Student: A site that mixes exposed helix with loops rich in asparagine and acidic residues poses a chemical problem: water already satisfies its polar groups, so what can an antibody offer instead? The target is large ribosomal subunit protein uL22 from the PVC group of bacteria: MEVQALTRYARMSPKKMRDISRIIQGRKAAEAADYLALIPRKSARLIAKTLRSAIANAENNNNLSADALTVKLALIENGPVLKRFKAGARGSAMPRRKKMAHIRIVLTDGNSN

The starting antibody Fv, numbered sequentially along each chain, is: VH: EVQLVESGGGLVQPKGSLKLSCAASGFTFSSSTMNWVRQAPGKGLEWVARISIPFLGYVTYYADSVKDRFTISRDDSQSMLYLQMNNLKTEDTAMYYCVRRSRSYWGQGTSVTVSS VL: DIQMTQSPASLSASVGETVTITCRASGNVGKNVAWFQQKQGKSPQLLVYNANRLQDGVPSRFSGSGSGTQYSLKINSLQPEDFGSYYCQHRWRYTQTFGGGTKLEIK

Co-folded model of the target and the binder:
């Protein structure tokens, strides 16, 4: 059985988030949670929030226990790019791009359905 | 081997209080949602309360029959589950079981008798 | 609150017979149903979880089925050690209500 959670429009670049998501993919959900708690970064907090939602979905809506779950997929999808400007030297406008990401966590109990 | 050992039961007068304890071993307690379930003499099973894990914020749920009188809590550093029972009534007389939600492992129970 | 109506309340059967115990939920519980066996003077033991999944160490003569609001426990070829009380339980969302129980006695 698989259960997922999706966080859309996270204000963090996908590259920064993928460094962390790769590490938790394939781990037991409890180990992934402990690992994320040790990382003092916004990207880890955003992924942990999505993981928490997936675990809560599994426990409350699908009768799965957190200690029986594995992170099957920890995917970071590109979101929209926000275009912004900052004042530059000599009065010019300097373009800035604010990247966004979508976080998808899929948990499994190891059984097919 | 998973073990759950309840204690703290006994005889108490109506409107009295008791605190039940459950010592857990043989599994990762901090990753396990825990429950109390009771069984009155000669009767069926009744779920009493549930407490989630630290990662999920220790969310608690209660049966309507005990709401506002009972409080479930846990100490993950000592692998202990608790049930504080206040304003006890004769209908609270039962064997109280500590139960791990995952694969529903049960303790042996502790007996509570509420009688004048 | 979701209620579980379990039937029959008691059942008399002989060794070797096949029996079925049923539970009806007052609302859809999404296969979040467990079945327990309780022998006289002992704590309950899990038989089936998630409606149809057999707990480790439970003999294959036990099976669970159902969906929505209707759930069943089937015991094929009863053995002497199968006599006792049986309970269903839903685990949908926040509450975890038990059925009233079925006492299974030897004929």
């Amino acid at each position: 059985m698989e259960v997922q959670a999706l966080t859309r429009y996270a204000r963090m670049s996908p590259k920064k988030m993928r460094d962390i998501s790769r590490i938790i993919q394939g781990r037991k959900a409890a180990e992934a949670a402990d690992y994320l708690a040790l990382i003092p970064r916004k990207s880890a907090r955003l992924i942990a929030k999505t993981l928490r939602s997936a675990i809560a979905n599994a426990e409350n809506n699908n009768n799965l226990s957190a200690d029986a779950l594995t992170v099957k997929l920890a995917l970071i999808e590109n979101g929209p790019v926000l275009k912004r400007f900052k004042a530059g030297a000599r009065g010019s406008a300097m373009p800035r791009r604010k990247k966004m990401a979508h976080i998808r966590i899929v948990l499994t109990d190891g059984n097919s359905n | 081997e998973v073990q759950l050992v309840e204690s703290g039961g006994g005889l108490v007068q109506p409107k009295g209080s008791l605190k039940l304890s459950c010592a857990a071993s043989g599994f990762t307690f901090s990753s396990s949602t825990m429950n109390w379930v009771r069984q009155a003499p000669g009767k069926g099973l009744e779920w009493v309360a549930r407490i989630s894990i630290p990662f999920l914020g220790y969310v608690t749920y209660y049966a309507d029959s005990v709401k506002d009188r009972f409080t479930i809590s846990r100490d993950d550093s000592q692998s202990m589950l608790y049930l504080q029972m206040n304003n006890l009534k004769t209908e609270d007389t039962a064997m109280y079981y500590c139960v791990r939600r995952s694969r529903s492992y049960w303790g042996q129970g502790t007996s509570v008798t509420v009688s004048s | 609150d979701i209620q579980m109506t379990q039937s029959p309340a008691s059942l008399s059967a002989s060794v070797g017979e096949t029996v079925t115990i049923t539970c009806r939920a007052s609302g859809n519980v999404g296969k979040n149903v467990a079945w327990f066996q309780q022998k006289q003077g002992k704590s309950p033991q899990l038989l089936v979880y998630n409606a149809n999944r057999l707990q480790d160490g439970v003999p294959s003569r036990f099976s669970g089925s159902g969906s929505g609001t209707q759930y069943s426990l089937k015991i094929n070829s009863l053995q002497p050690e199968d006599f006792g009380s049986y309970y269903c339980q839903h685990r949908w969302r926040y509450t975890q209500t038990f059925g009233g129980g079925t006492k299974l006695e030897i004929k």

Tutor: Structures and binding changes here are all computed, not measured. We compare each mutant with the parent sequence, meaning the best design so far.

Student: VH L56 lies against target R52, I55 and A56. VH R101 hydrogen-bonds to target N63 and the E59 backbone, and VH S102 to D67. Does VH L56F, R101K and S102D gain or lose predicted affinity?

Tutor: It loses a great deal, and no reliable pose emerges. An aspartate beside target D67 may be repelled, though the three mutations cannot be separated.

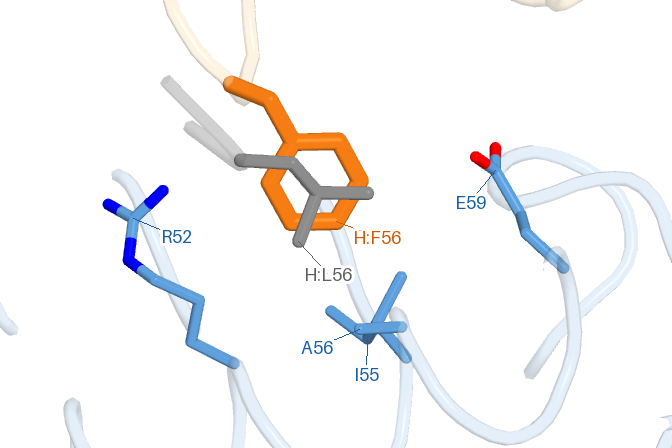
VH L56F near target R52, I55, A56 and E59, with the old side chain gray, the new one orange and target residues blue. The close-ups each come from a single predicted structure, whose polar contacts are dashed; the text goes by what most predictions agree on, which may be fewer bonds.

Student: VH T33 hydrogen-bonds to target E59, while VH I53 grazes A66. Are T33E and I53V together bad news?

Tutor: Yes, very bad news for predicted binding, with no dependable pose. Replacing a hydroxyl with a carboxylate next to E59 probably sets like charges against each other.

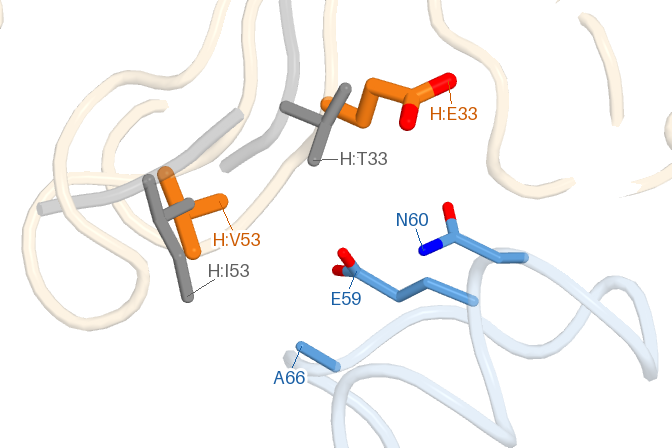
VH T33E and I53V near target E59, N60 and A66.

Student: VL N32, in CDR-L1, rests on target N63. Does N32Y hurt?

Tutor: Yes, predicted binding falls sharply from this mutation alone. The complex is too uncertain to interpret, but the ring may be too bulky for the asparagine loop.

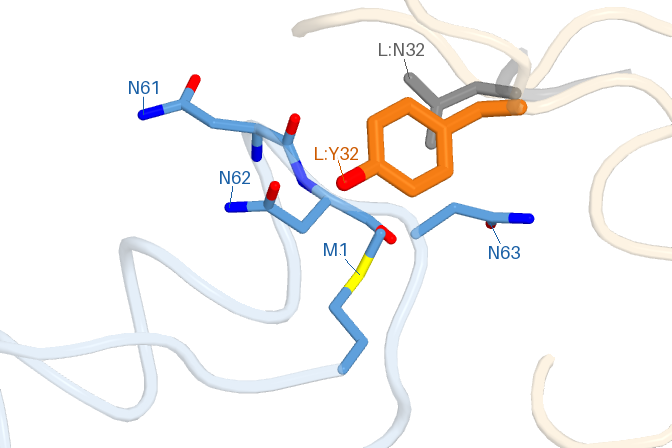
VL N32Y overlaid on the parent's pose, near target M1, N61, N62 and N63.

Student: VH S32 hydrogen-bonds to target D67. How does VH S32A with VH L56K and VL N32K stack up, given that those two touch the helix and N63 respectively?

Tutor: Far behind the parent sequence in the prediction, without a convincing pose. Lysine at VH 56 may suit the nonpolar I55 and A56 poorly, but any of the three could contribute.

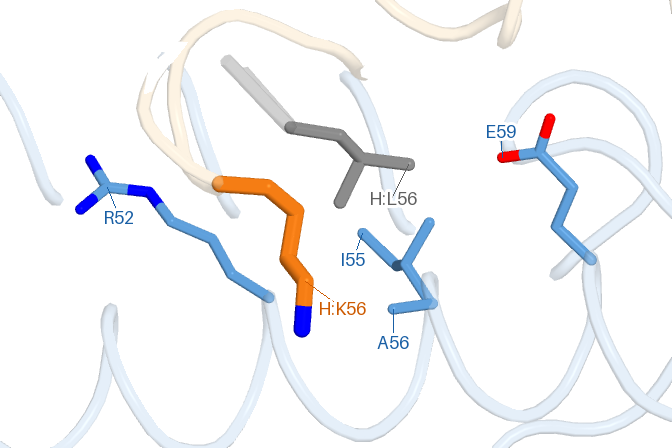
VH L56K near target R52, I55, A56 and E59.

Student: VL R53 leans on target N111, VL Y94 brushes N60, and VH R101 bonds to E59 and N63. With VH R101A, VL R53Y and VL Y94G, would binding suffer?

Tutor: No, it is predicted to improve greatly, and this becomes the parent sequence. VL Y53 spreads across target M1, N111 and N113, and VL G94 bonds backbone to backbone with N60. VH A101 only skims N63 and S65. VH R100 gains a salt bridge to D67, while VH R50 trades its N60 bond for the E59 backbone. Shedding two large side chains may let the loops settle closer, though the credit is shared.

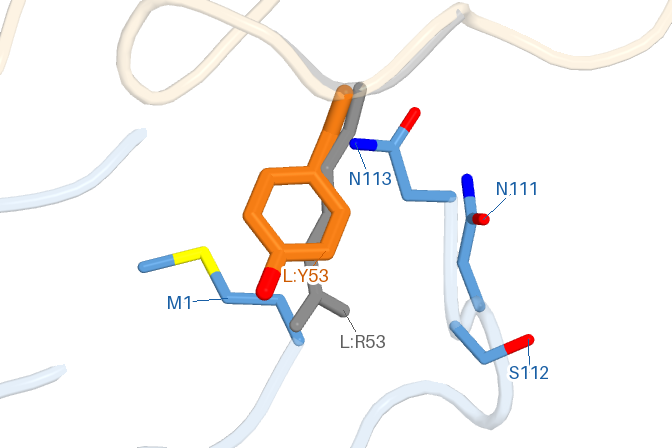
VL R53Y near target M1, N111, S112 and N113, with the earlier binder overlaid on the mutant's pose.

Student: VH R50 now holds target E59, L56 still covers the helix, and S104 has no lasting contact. Should I expect a boost from VH R50E, L56E and S104K?

Tutor: No, expect a steep decline, with no trustworthy pose. Reversing the charge beside E59 and putting an acid against I55 are both plausible causes.

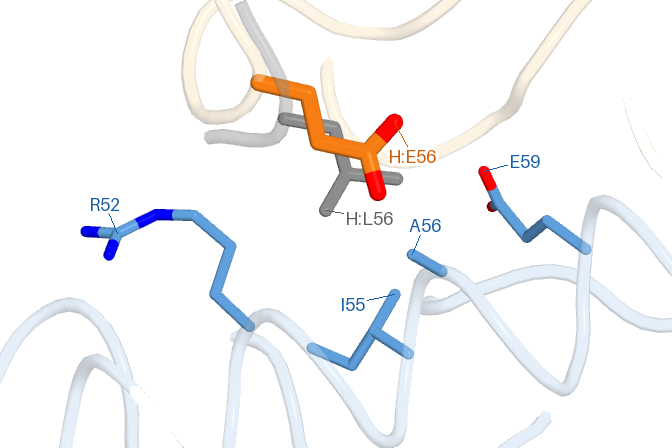
VH L56E overlaid on the parent's pose, near target R52, I55, A56 and E59.

Student: VH S32 bonds to target D67, and VH G57 makes no stable contact. Does S32A with G57D gain or lose?

Tutor: It gains predicted affinity, and both mutations carry forward. A32 only grazes target S65 and D67, and D57 has no steady partner, so their own contacts don't explain it. The benefit may be indirect: VH T33 now presses on E59, VH S52 bonds to it, and VH R50 recovers N60.

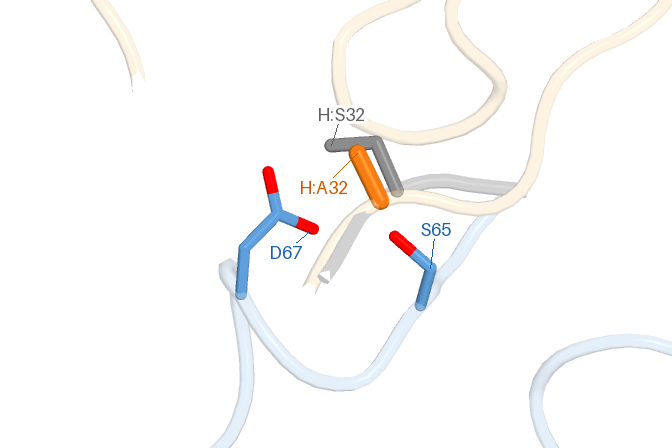
VH S32A near target S65 and D67.

Student: Besides VH S52 on target E59, framework residue VL Y49 touches M1 and bonds to D109 and N111, while VL G94 now just brushes N60. Is VH S52Y with VL Y49A and G94S bad news?

Tutor: Yes, predicted binding is far weaker and the pose is unresolved. Alanine cannot supply the tyrosine's ring or hydroxyl, and a ring at VH 52 may crowd E59.

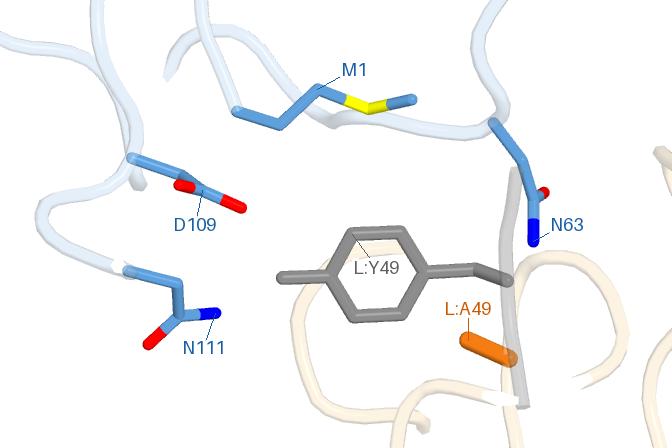
VL Y49A near target M1, N63, D109 and N111.

Student: VL Y53 covers target M1, N111 and N113, VL N52 grazes N113, and VH L56 sits on the helix. Does VH L56F with VL N52T and Y53E hurt?

Tutor: Yes, severely in the prediction, and no firm pose remains. Glutamate gives up the ring and may repel nearby target D109, although it is not tested alone.

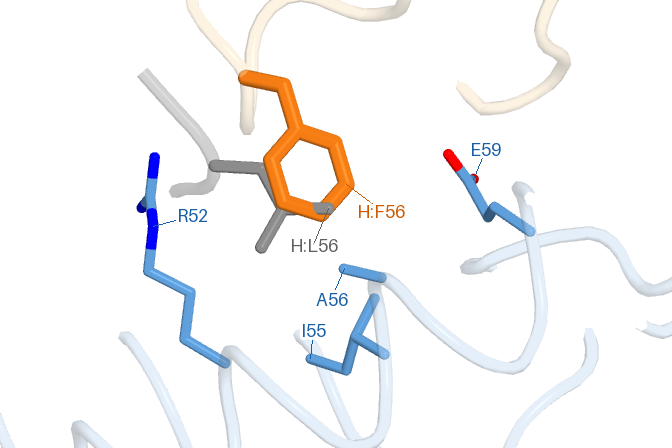
VH L56F near target R52, I55, A56 and E59.

Student: VH S31 touches target D67 and shares a backbone hydrogen bond with it. How does S31T compare when paired with VL Y53R, at the tyrosine covering the target's termini?

Tutor: Far behind in predicted binding. VH T31 touches A30 and D67 without that bond. VL R53 forms a salt bridge to D109 and bonds to N111, S112 and N113, yet VL Y49 loses M1 and other packing slips. Exposed polar bonds may pay less than a ring's packing.

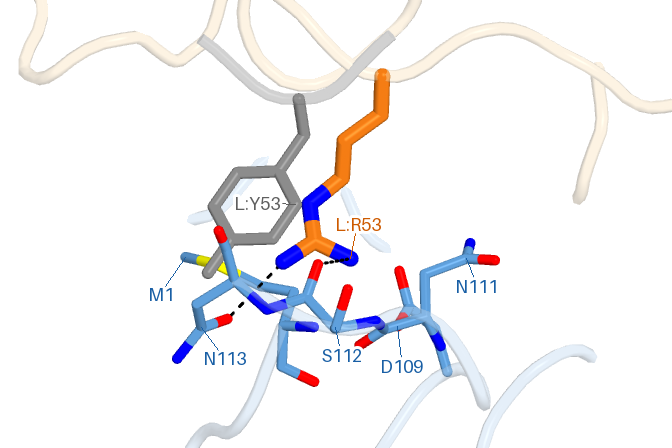
VL Y53R near target M1, D109, N111, S112 and N113.

Student: VL R91 lies against target N61 and N63, bonding to N63 and the E59 backbone. If R91D accompanied VH S31T, beside D67, would binding suffer?

Tutor: No, it is predicted to hold steady, and the parent sequence stays. VL D91, Q89 and Q96 bond to target N62, perhaps offsetting the lost arginine contacts. VH T31 keeps the D67 backbone bond here. Its tolerance points toward Y53R as the previous mutant's problem.

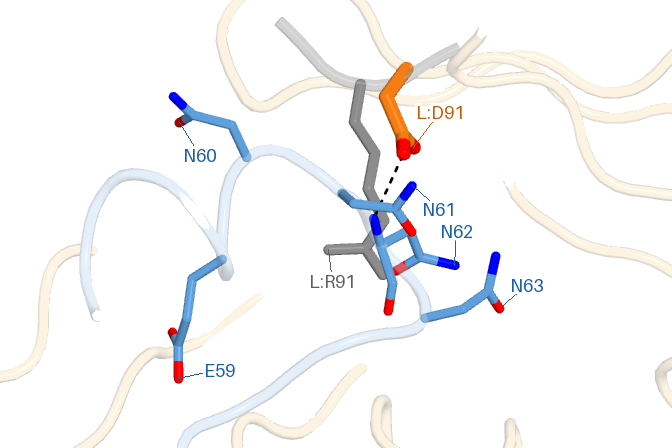
VL R91D near target E59, N60, N61, N62 and N63.

Student: VL A34 and G94 lightly touch target N63 and N60 respectively. Should A34L with G94E boost binding?

Tutor: No, expect a large decline. L34 still only grazes N63, and E94 has no stable contact. VH S31 picks up A66, but VH R50 and S52 lose bonds to E59, and VH F55 leaves L51. The added bulk may shift the whole fit.

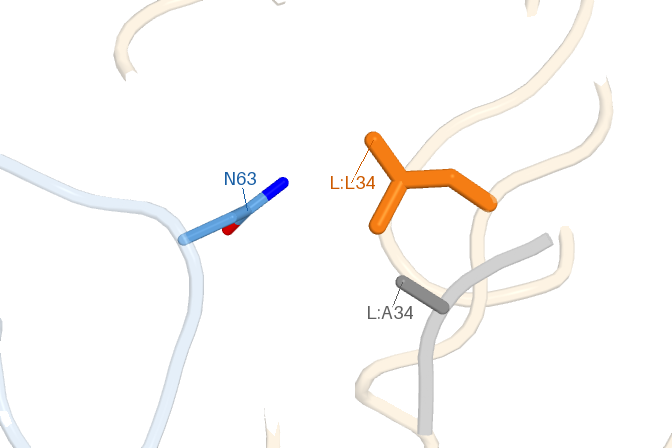
VL A34L near target N63.

Student: VH T33 bonds to and presses on target E59. VL N50 touches M1 and bonds to N62, and VL G94 skims N60. Does VH T33I with VL N50W and G94S gain or lose?

Tutor: It loses heavily in predicted affinity and has no credible pose. Isoleucine, like the earlier glutamate, lacks the hydroxyl that E59 seems to favor. Tryptophan may also crowd N62.

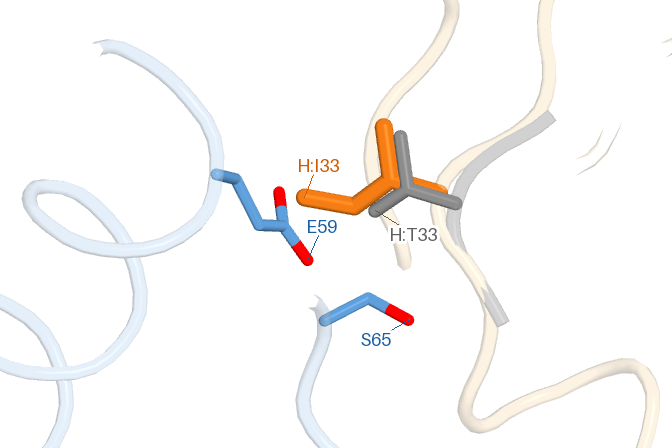
VH T33I overlaid on the parent's pose, near target E59 and S65.

Student: VH A32 grazes target S65 and D67, and VH R103 grazes N63. Are A32V and R103S bad news?

Tutor: Yes, predicted binding weakens. V32 packs against D67 and S103 still skims N63. Despite some new VL contacts, VH S31 loses D67 and VH T33 stops packing on E59. The branched valine may displace its neighbors.

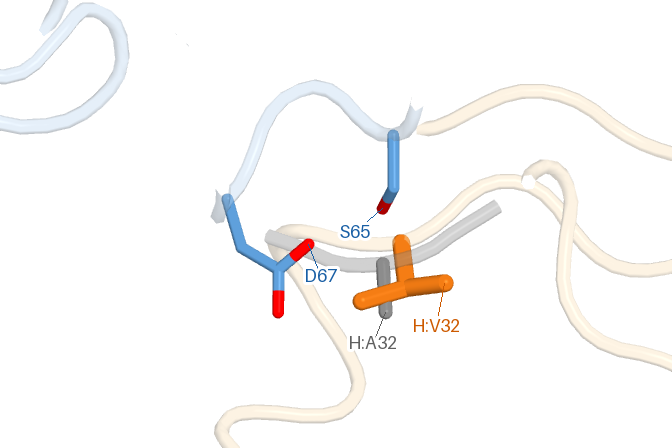
VH A32V near target S65 and D67.

Student: VL N52, in CDR-L2, makes only slight contact with target N113. Does N52D hurt?

Tutor: No, predicted binding is essentially unchanged, so we keep the parent sequence. D52 hydrogen-bonds to N113, but a bond to an exposed chain end probably gains little over water.

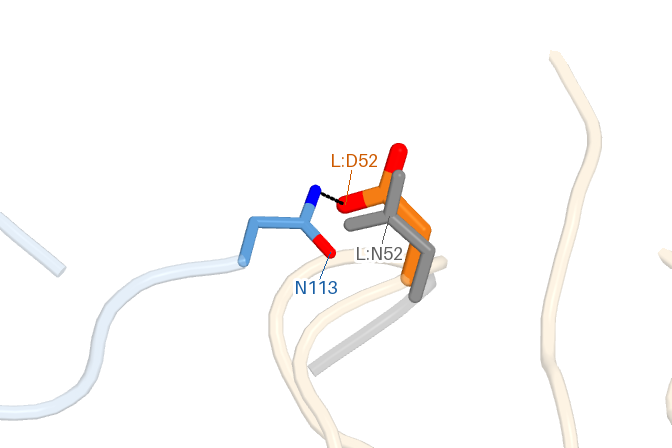
VL N52D near target N113.

Student: VL R91 still contacts target E59, N61 and N63. How does R91N stack up?

Tutor: Ahead in the prediction, making it the new parent sequence. N91 itself only rests on N63, but VL N32 gains a bond to N62, and the VL R93 backbone bonds to N60 and N61. A shorter side chain seems to let the loops mesh. Aspartate, tested alongside S31T, only breaks even, perhaps because its charge offsets that benefit.

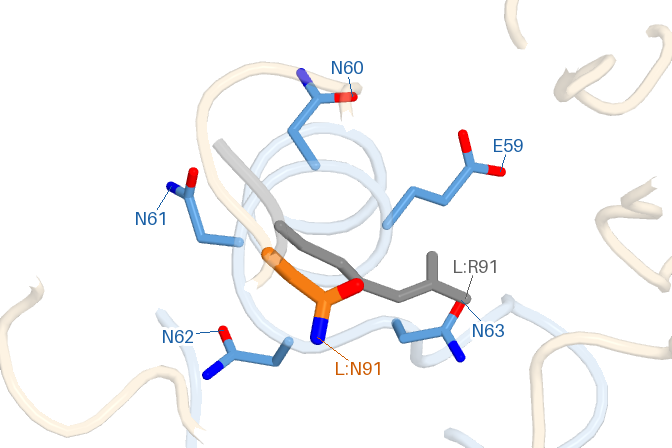
VL R91N near target E59, N60, N61, N62 and N63.

Student: VL W92 packs against target N61, beside those R93 backbone bonds, and VH L56 touches R52, I55, A56 and E59. With VH L56F, VL W92T and VL R93M, would binding suffer?

Tutor: Yes, it is predicted to suffer. F56 keeps the same partners, but T92 and M93 merely brush N60, and VH R50 loses its N60 bond and E59 packing. Removing the tryptophan may loosen CDR-L3.

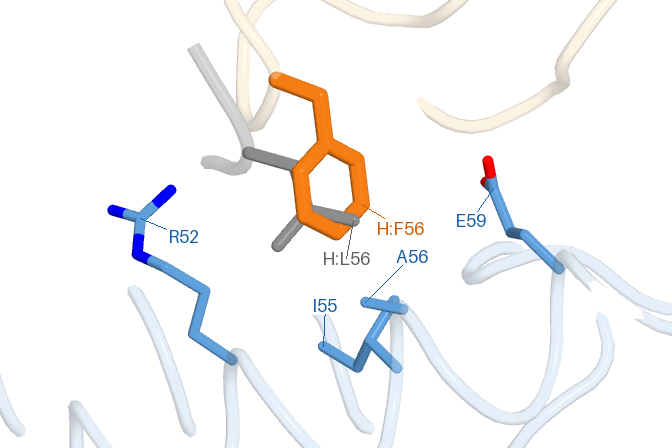
VH L56F near target R52, I55, A56 and E59.

Student: VH S102 now bonds to both the side chain and backbone of target S65. Should I expect S102R to boost binding?

Tutor: No, expect a decline. Arginine touches N63 and L64 and reaches D109 for a salt bridge, but abandons S65. The short hydrogen bonds are apparently worth more.

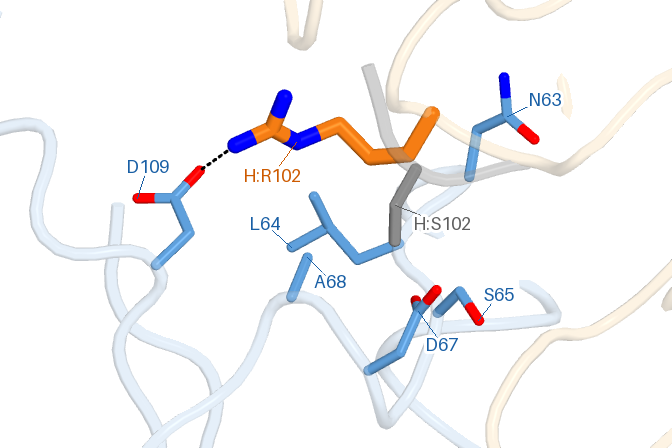
VH S102R near target N63, L64, S65, D67, A68 and D109.

Student: Which design is best overall?

Tutor: The one carrying VH S32A, G57D and R101A with VL R53Y, R91N and Y94G, predicted to bind far better than the start: VH: EVQLVESGGGLVQPKGSLKLSCAASGFTFSSATMNWVRQAPGKGLEWVARISIPFLDYVTYYADSVKDRFTISRDDSQSMLYLQMNNLKTEDTAMYYCVRASRSYWGQGTSVTVSS VL: DIQMTQSPASLSASVGETVTITCRASGNVGKNVAWFQQKQGKSPQLLVYNANYLQDGVPSRFSGSGSGTQYSLKINSLQPEDFGSYYCQHNWRGTQTFGGGTKLEIK

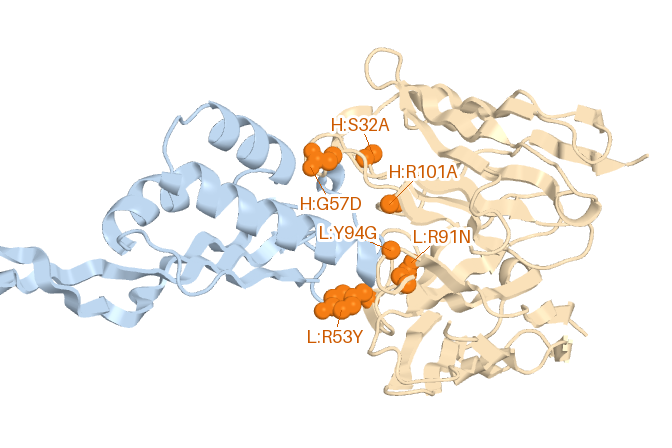
The final complex, with the target pale blue, the binder pale orange and the mutated side chains as orange spheres.

Student: What does this target want from a binder?

Tutor: The predictions favor nonpolar VH F55 and L56 on the helix around target I55, with VH R50 and the hydroxyls of T33 and S52 surrounding E59. Target D67 takes the VH S31 backbone and R100's positive charge, while S65 suits the small VH S102.

The target's N60 to N63 stretch favors compact neighbors, namely VL N32, N50, N91 and G94 and VH A101, plus backbone hydrogen bonds and packing from VL W92. Its termini favor the rings of VL Y49 and Y53.

The predictions argue against acids facing E59 or D67, charges at VH 56, extra bulk beside the asparagine loop, and trading close contacts for exposed salt bridges. Many of these preferences rest on combined mutations, so they remain inferences.